# Editing a nanobody against Vibrio lactoylglutathione lyase

The target is lactoylglutathione lyase from Vibrio.

Target sequence: MKNYFEHANISVVNPHNTIALILAALPSWHVRGQGNYVNERNETIEWYHVGDDTFYLAIDSQGAGHMPYWTERFTGLNHLGFAVDDLEATIERLKVAGFELDHYGAEHPHRKNAYFIDEHGIQVEFVEYLSPQISERNDYTM

Starting nanobody, numbered sequentially along the chain: QVQLQESGGGLVQAGGSLRLSCAASGSSIINYFVGWYRQAPGKQREFVAISYEENSIDAGSVKGRFTISRDNAKNTVYLQMNSLEPEDTAVYYCNVFNAKTSYWGQGTQVTVSA

Predicted complex (target, then binder):
Amino acid sequence: MKNYFEHANISVVNPHNTIALILAALPSWHVRGQGNYVNERNETIEWYHVGDDTFYLAIDSQGAGHMPYWTERFTGLNHLGFAVDDLEATIERLKVAGFELDHYGAEHPHRKNAYFIDEHGIQVEFVEYLSPQISERNDYTM
Amino acid sequence: QVQLQESGGGLVQAGGSLRLSCAASGSSIINYFVGWYRQAPGKQREFVAISYEENSIDAGSVKGRFTISRDNAKNTVYLQMNSLEPEDTAVYYCNVFNAKTSYWGQGTQVTVSA
């Protein structure tokens, strides 16, 4: 088995808002595990693994404040990206759940993408590839 | 607009069970998250359980004892509370929300005696 990107961990103030975004966008994903612990500041921290059998996003309640807007200068995670089968259906599910589309990505003949931002300013990208061929999916010349 | 009415609270002995109901009217709750929160005297309101579609999330303090459910056809949310402890004494609030909108009920008192 080759190496693969298994998960990211993000810290937020309100995990339930971020979980809501992910579950609305990704119907095959679910809360596969959860728990809590007491951190070094003596705070009870909630944690959640939201994903499928292989991949997941780890979300915990240790966050504070709000991420800078993604166009501002900062060092850190700019956004998370997910490949989806049907971008327009994904956007519709997110809108029904009350999230607003932030923007579309640049036009490309072999993919299309859209960005949503949760209440903490965490940006999430959804991409639909329009070709089954790897050379077209990964074409950087267009 | 969604309007919420809780019922099923009351006095119960430790170790007992209660089932809370929350009837929604005005609009369907099918595309919303549904949840229960509680507030004990002198404490901040805290999360108890949340459900969206087939997923549910519960607070560690009620782990394994409380179960949230919903019946979309009846537009109703439930909380089954088992193995109740005096620490569960609080006003329990039904919540229906999405990213933009949050609706709350008036609350129902649950009192657990030793």

All structures and binding outcomes here are computed predictions, not measurements.

## Trial 1: F33W/Y52N/I57Y

In the starting binder, Phe33 of CDR1 rests on target Ala20. In CDR2, Tyr52 touches target Leu23, and Ile57 lies against target Ile19, Val31 and Tyr48. Set against the starting design, the variant has superior predicted binding and becomes the incumbent.

Trp33 spans target Ala20 and Leu23, while Asn52 has no stable partner. Tyr57 keeps the isoleucine's contacts and hydrogen-bonds to target His16, which binder Phe97 now also touches. Better coverage of that histidine may help, but no single edit can take the credit.

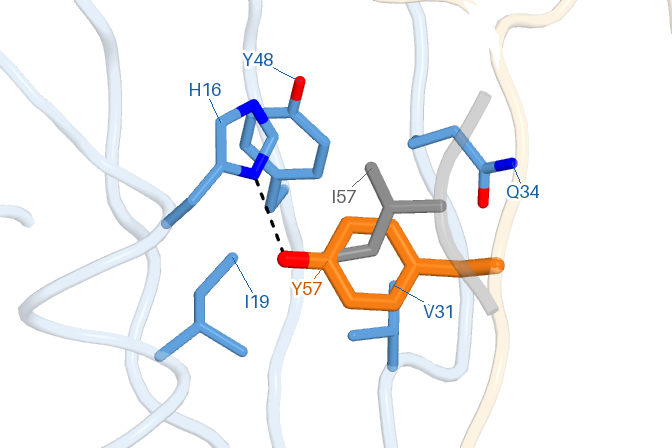
I57Y, with the old side chain in gray, the new one in orange, and target His16, Ile19, Val31, Gln34 and Tyr48 in blue. Each close-up shows one of several predicted models, with close polar atoms joined by dashes; a bond that most other predictions lack is treated as absent in the text.

## Trial 2: W33F

Binder Trp33, lying across target Ala20 and Leu23, goes back to phenylalanine. The edit seems to help predicted binding and is kept.

Phe33 covers the same helix residues, so this small hydrophobic patch probably has no use for the bulkier indole. Nearby, binder Asn55 trades its contact with target Leu23 for a hydrogen bond to the backbone of target Trp29.

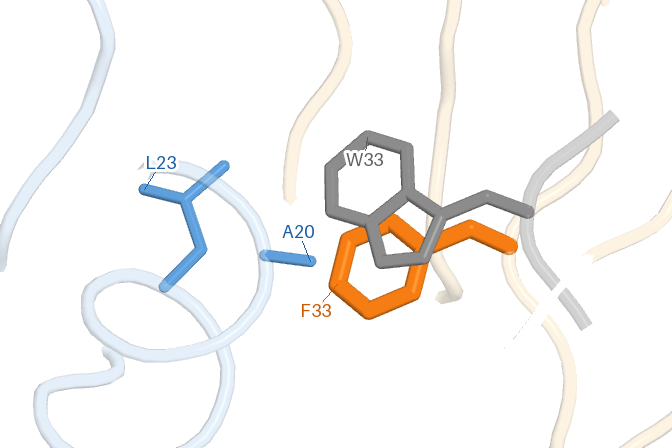
W33F beside target Ala20 and Leu23.

## Trial 3: N52Y/S102D

Binder Asn52 only grazes target Leu23, and Ser102 in CDR3 makes no lasting contact. With N52Y/S102D introduced, predicted affinity rises, and both edits carry forward.

Tyr52 leans on target Ala24, and Asp102 hydrogen-bonds to target His16. The pose shifts: binder Phe47 and Ile50 leave that histidine, while framework Tyr37 hydrogen-bonds to it and to target Tyr48. A carboxylate suits an imidazole and an aromatic ring suits a hydrophobic helix face, so either edit could be responsible.

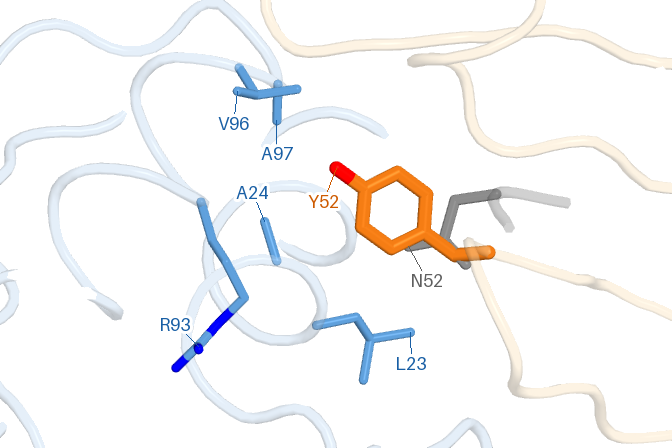
N52Y with target Leu23, Ala24, Arg93, Val96 and Ala97.

## Trial 4: A99T/K100T

In CDR3, the backbone of Ala99 hydrogen-bonds to target Asn17 and the backbone of target Ala97, and the residue nestles against target Gly98 and Phe99. Binder Lys100 just brushes target Gly98 and Glu100. Together, the edits make the nanobody bind far worse in the prediction, and the incumbent stays.

The variant has no reliable placement on the target. A branched threonine may crowd the close backbone pairing at position 99, though its effect cannot be separated from the loss of the lysine.

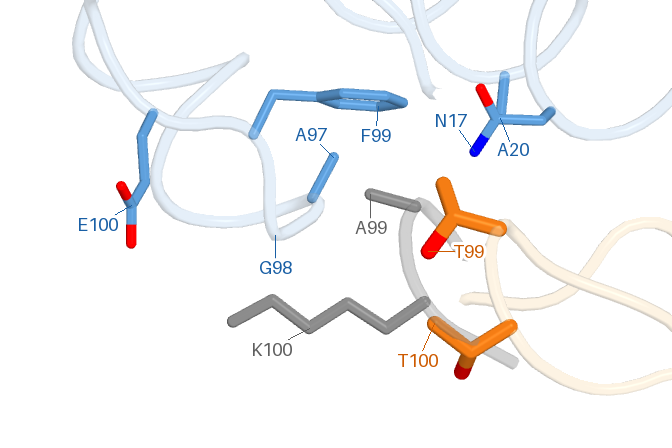
A99T/K100T with target Asn17, Ala20 and Ala97 through Glu100.

## Trial 5: N98R

Asn98 in CDR3 makes only glancing contact with target Ala20 and Ala97. In terms of predicted binding, N98R leaves the binder on par with the incumbent, and it is not adopted.

Arg98 hydrogen-bonds to the backbone of target Lys95 and Val96 and lies along target Ala97 and Gly98. However, the pose moves and binder Tyr37 loses its bonds to target His16 and Tyr48, so gains and losses plausibly cancel.

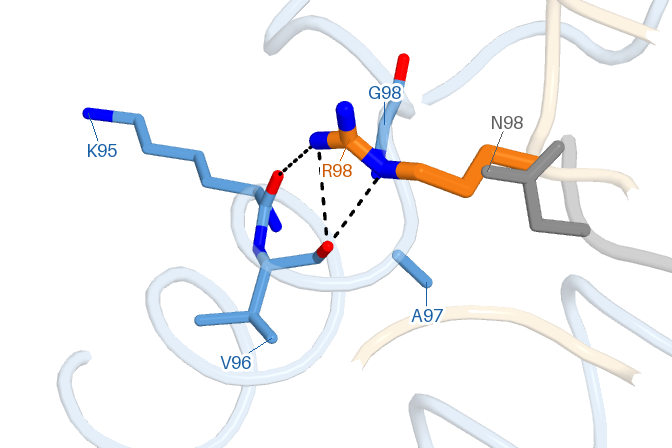
N98R beside target Lys95, Val96, Ala97 and Gly98.

## Trial 6: D58T

Asp58 in CDR2 has no consistent contact with the target in the incumbent. Introduced here, D58T is a predicted improvement for binding, and the variant takes over as incumbent.

Thr58 has no consistent contact either, so the contacts do not explain the gain.

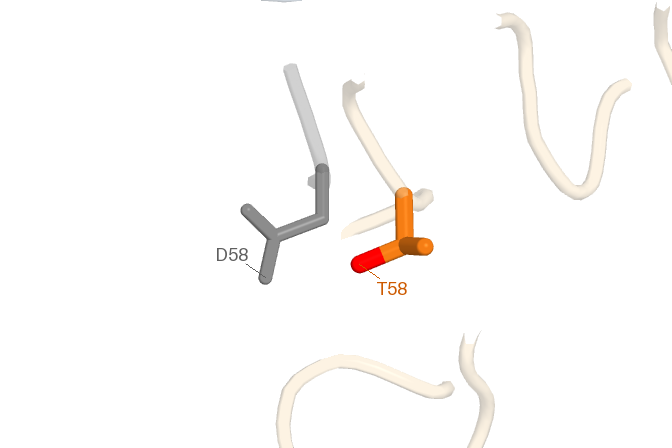
D58T, with no target residue close enough to be drawn.

## Trial 7: Y52A/Y57R/A99S

Binder Tyr52 covers target Leu23 and Ala24, Tyr57 now lies along the target strand at Val31, Arg32 and Gly33, and binder Ala99 pairs with target Ala97. Compared with the incumbent, the variant's predicted binding is far inferior, so it is dropped.

No dependable pose emerges. Stripping a ring from the helix contact, bringing a positive charge near target Arg32 and altering the snug CDR3 contact could each contribute.

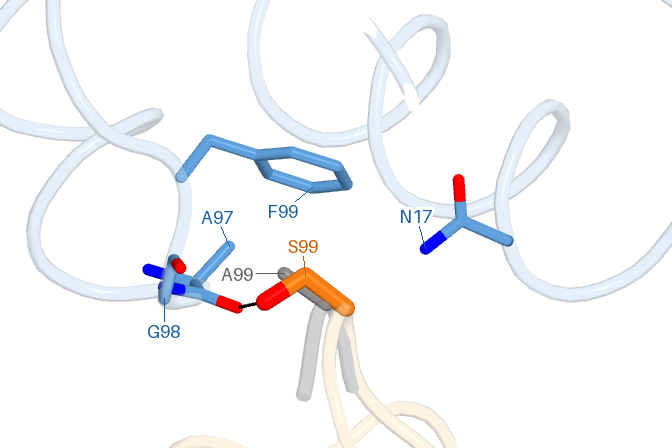
A99S with target Asn17, Ala97, Gly98 and Phe99.

## Trial 8: Y57M

Methionine replaces binder Tyr57 over target Val31, Arg32 and Gly33. This seems to hurt predicted binding badly, and the tyrosine stays.

Met57 still reaches target Val31 and Arg32 but misses Gly33, and binder Phe47 parts from target Tyr48. New framework hydrogen bonds to target Thr44 and Asn36 apparently do not compensate. A flexible, nonpolar chain may be a poor match for this strand.

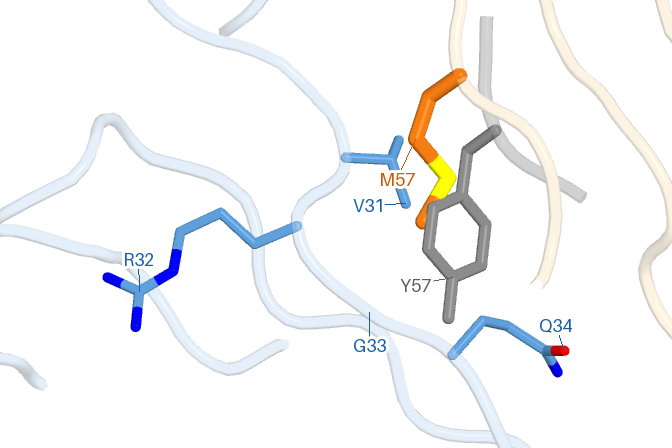
Y57M against target Val31, Arg32, Gly33 and Gln34.

## Trial 9: Y57S

The same binder tyrosine, spanning target Val31 to Gly33, shrinks to serine. With Y57S in place, computed affinity holds about steady, and the incumbent is retained.

Ser57 touches target Val31 and hydrogen-bonds to its backbone. That bond may make up for the lost ring surface, which suggests that bulk is not essential here.

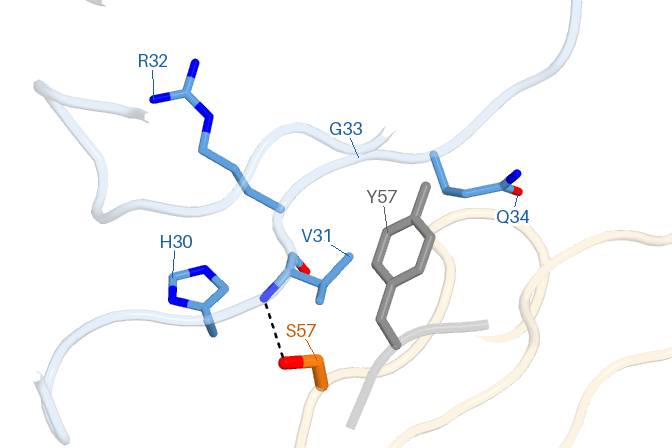
Y57S along target His30 through Gln34.

## Trial 10: Y57T/F97M

Binder Tyr57 lies on the target strand, while Phe97 in CDR3 sits against target His16 and Ala20. The paired edits make the nanobody bind far worse in the model, and neither is kept.

Thr57 touches only target Val31, without the backbone bond that serine makes. Met97 keeps target His16 but loses Ala20, and binder Tyr37 no longer bonds to target Tyr48. Thinner packing at either site could explain the drop.

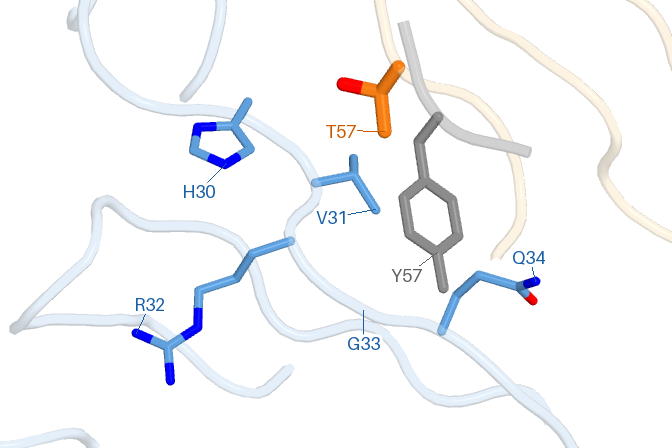
Y57T beside target His30 through Gln34.

## Trial 11: A59P/N95E

Ala59 in CDR2 has no regular target partner, and Asn95 in CDR3 scarcely reaches target His16. For binding, A59P/N95E is expected to leave the nanobody far inferior to the incumbent, so it is set aside.

Pro59 skims target Gln34. Glu95 hydrogen-bonds to target His16, but binder Asp102 loses its own bond there and binder Phe97 leaves target Ala20. The carboxylates may compete for the histidine, or proline may strain the CDR2 backbone.

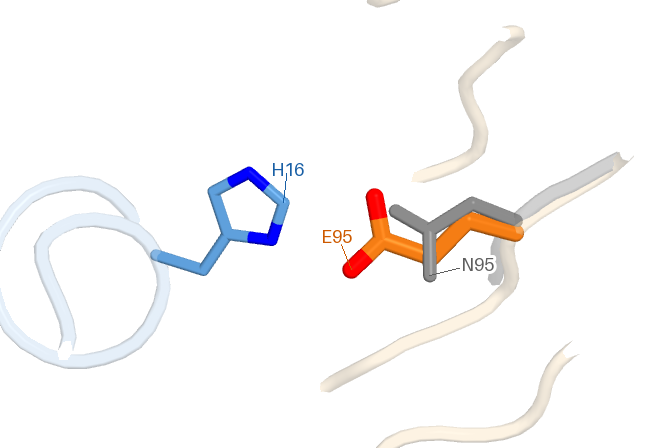
N95E next to target His16.

## Trial 12: Y57N/F97M

Asparagine replaces binder Tyr57 on target Val31 to Gly33, and methionine again replaces binder Phe97 on target His16 and Ala20. The combination is a large setback for predicted binding and is discarded.

Asn57 hardly meets target His30 and Val31, and Met97 again misses target Ala20. F97M is a shared suspect with trial 10, but neither trial isolates it.

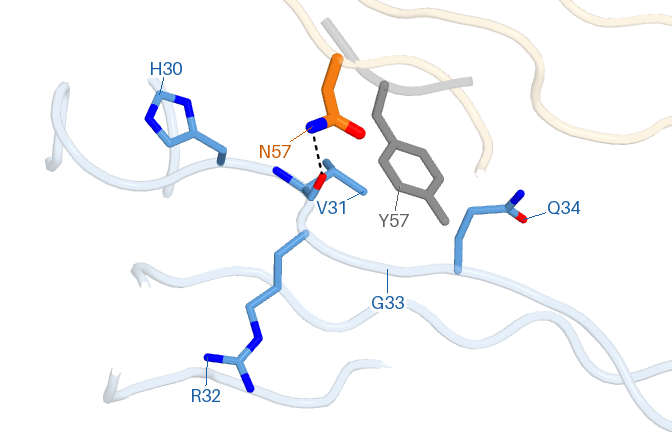
Y57N with target His30 through Gln34.

## Trial 13: A99S

Binder Ala99, bonded through its backbone to target Asn17 and Ala97, becomes serine with no accompanying edit. Set against the incumbent, the variant shows inferior predicted binding, so alanine stays.

Ser99 preserves those bonds and adds others to the backbone of target Ala97 and Gly98, while binder Lys100 swaps packing on target Gly98 for a hydrogen bond. Pulling a hydroxyl out of water into this tight spot may cost more than the new bonds repay.

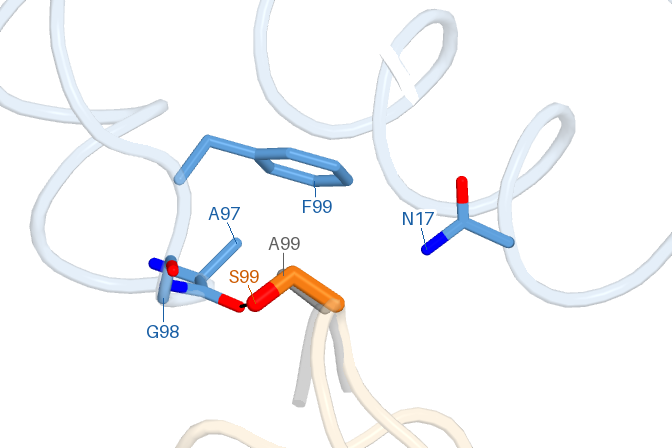
A99S beside target Asn17, Ala97, Gly98 and Phe99.

## Trial 14: Y57I/F97L/D102G

These edits replace binder Tyr57 on the target strand, binder Phe97 on target His16 and Ala20, and binder Asp102, which hydrogen-bonds to that histidine. With all three introduced, predicted affinity falls sharply, and the incumbent stands.

The complex cannot be modelled with confidence. Changing the histidine's aromatic and acidic partners together is a plausible cause, though Y57I may share the blame.

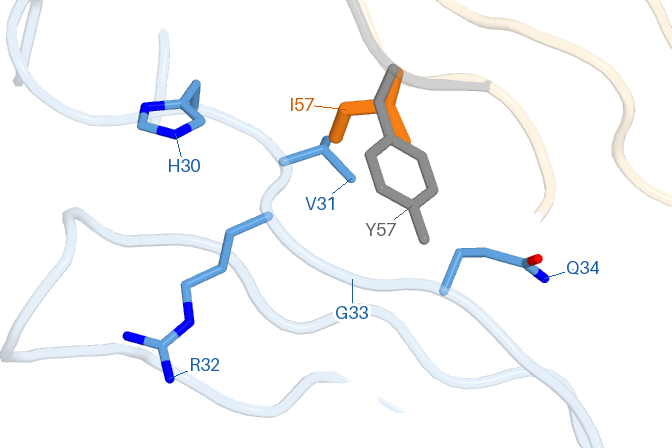
Y57I, with the variant laid onto the earlier design's pose, near target His30 through Gln34.

## Trial 15: A99F

Binder Ala99, tucked against target Gly98 and Phe99, gains a phenyl ring. A99F is predicted to make the nanobody bind far worse and is not carried forward.

No trustworthy pose is found. The ring probably cannot fit while the binder and target backbones stay paired, in keeping with the losses seen in the serine and threonine variants.

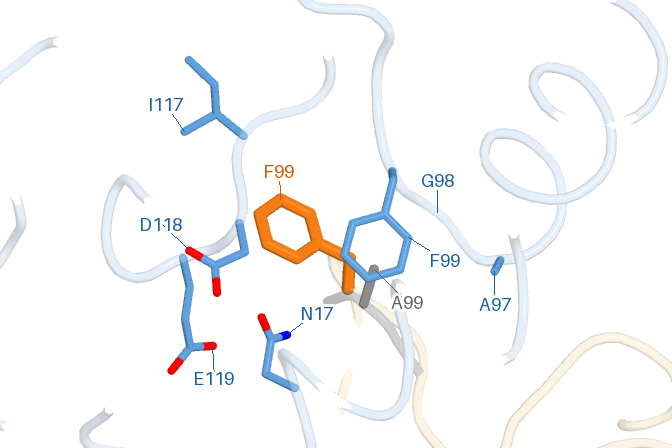
A99F with target Asn17, Ala97 through Phe99, and Ile117 through Glu119.

## Trial 16: N31D/N55A/Y57H

Asn31 in CDR1 touches target Val96, Asn55 in CDR2 touches target His30, and binder Tyr57 covers target Val31 to Gly33. In modelled binding, the edits leave the nanobody inferior to the incumbent, and none is adopted.

Asp31 stays on target Val96, while Ala55 loses contact. His57 meets target His30 and Val31 and bonds to the latter's backbone. Since serine makes a similar bond without penalty, the cost may come from the imidazole's fit or from the accompanying edits.

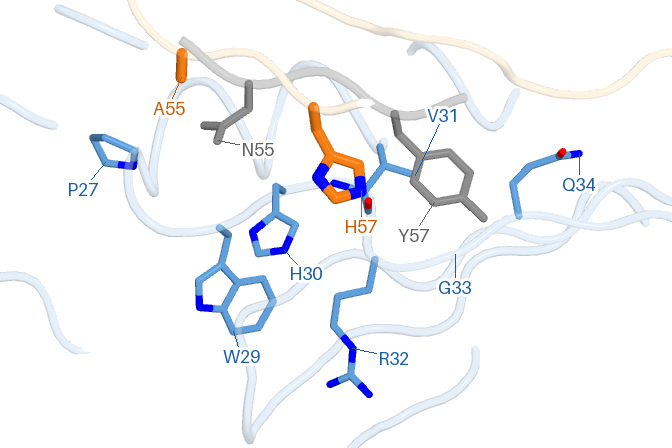
Y57H and N55A with target Pro27 and Trp29 through Gln34.

## Trial 17: N31D

Binder Asn31, resting on target Val96, becomes aspartate on its own. This is a neutral change for predicted binding, and the incumbent remains.

Asp31 keeps the same contact, so the site seems to tolerate a charge on a similarly shaped side chain. That points toward N55A, Y57H or both as the source of the loss in trial 16.

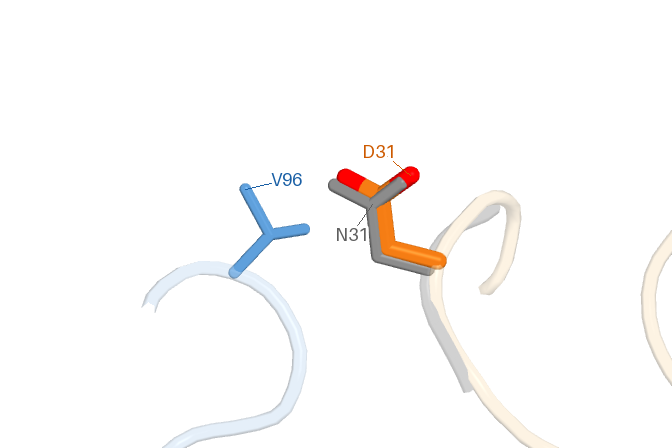
N31D beside target Val96.

## Trial 18: Y57F

Binder Tyr57, on target Val31, Arg32 and Gly33, loses only its hydroxyl. Compared with the incumbent, the variant's computed binding is far inferior, and it is rejected.

Phe57 settles among target His16, Ile19, Val31 and Tyr48, and binder Tyr37 loses its bond to target Tyr48. The more hydrophobic ring may be drawn into this patch at its neighbours' expense. Tyr57 shows no hydrogen bond to the target in the incumbent, so the hydroxyl's role is probably indirect.

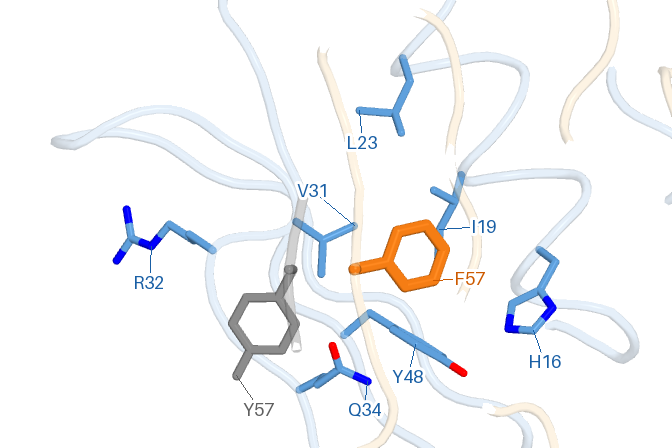
Y57F among target residues including His16, Ile19, Val31 and Tyr48.

## The best design and what this target wants

The best design comes from trial 6. It carries I57Y/D58T/S102D relative to the start, has a confidently modelled interface, and is predicted to bind far better than the starting nanobody.

Final sequence: QVQLQESGGGLVQAGGSLRLSCAASGSSIINYFVGWYRQAPGKQREFVAISYEENSYTAGSVKGRFTISRDNAKNTVYLQMNSLEPEDTAVYYCNVFNAKTDYWGQGTQVTVSA

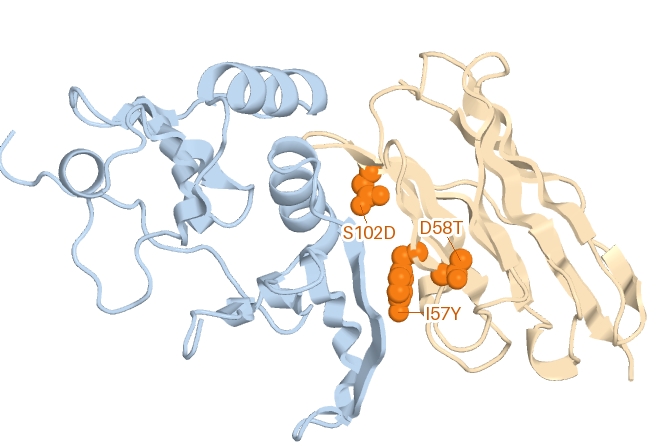
The whole final complex, with the target in pale blue, the binder in pale orange, and the side chains that differ from the start as orange spheres.

The predictions favor surrounding target His16 with aromatic and hydrogen-bonding groups, here binder Tyr37, Phe97, Trp104 and Asp102. Variants that replace Phe97 or add an acid at binder position 95 fare far worse, although always alongside other edits. Farther along the same helix, target Ala20, Leu23 and Ala24 take aromatic cover from binder Tyr52 and position 33, where phenylalanine beats tryptophan.

At binder position 99, the predictions favor alanine, whose backbone pairs with target Ala97. Avoid larger or more polar side chains there. At binder position 57, over the target strand around Val31, they favor tyrosine, with serine about equal, and strongly disfavor nonpolar methionine and phenylalanine. Other polar residues there appear only in losing combinations.

Threonine is favored over aspartate at binder position 58 for reasons the contacts leave open, and the salt bridge from binder Glu53 to target Arg93 is untested. Binder positions 31 and 98 tolerate the edits tried. Extra hydrogen bonds alone are a poor guide, since N98R and A99S both add them without improving predicted binding.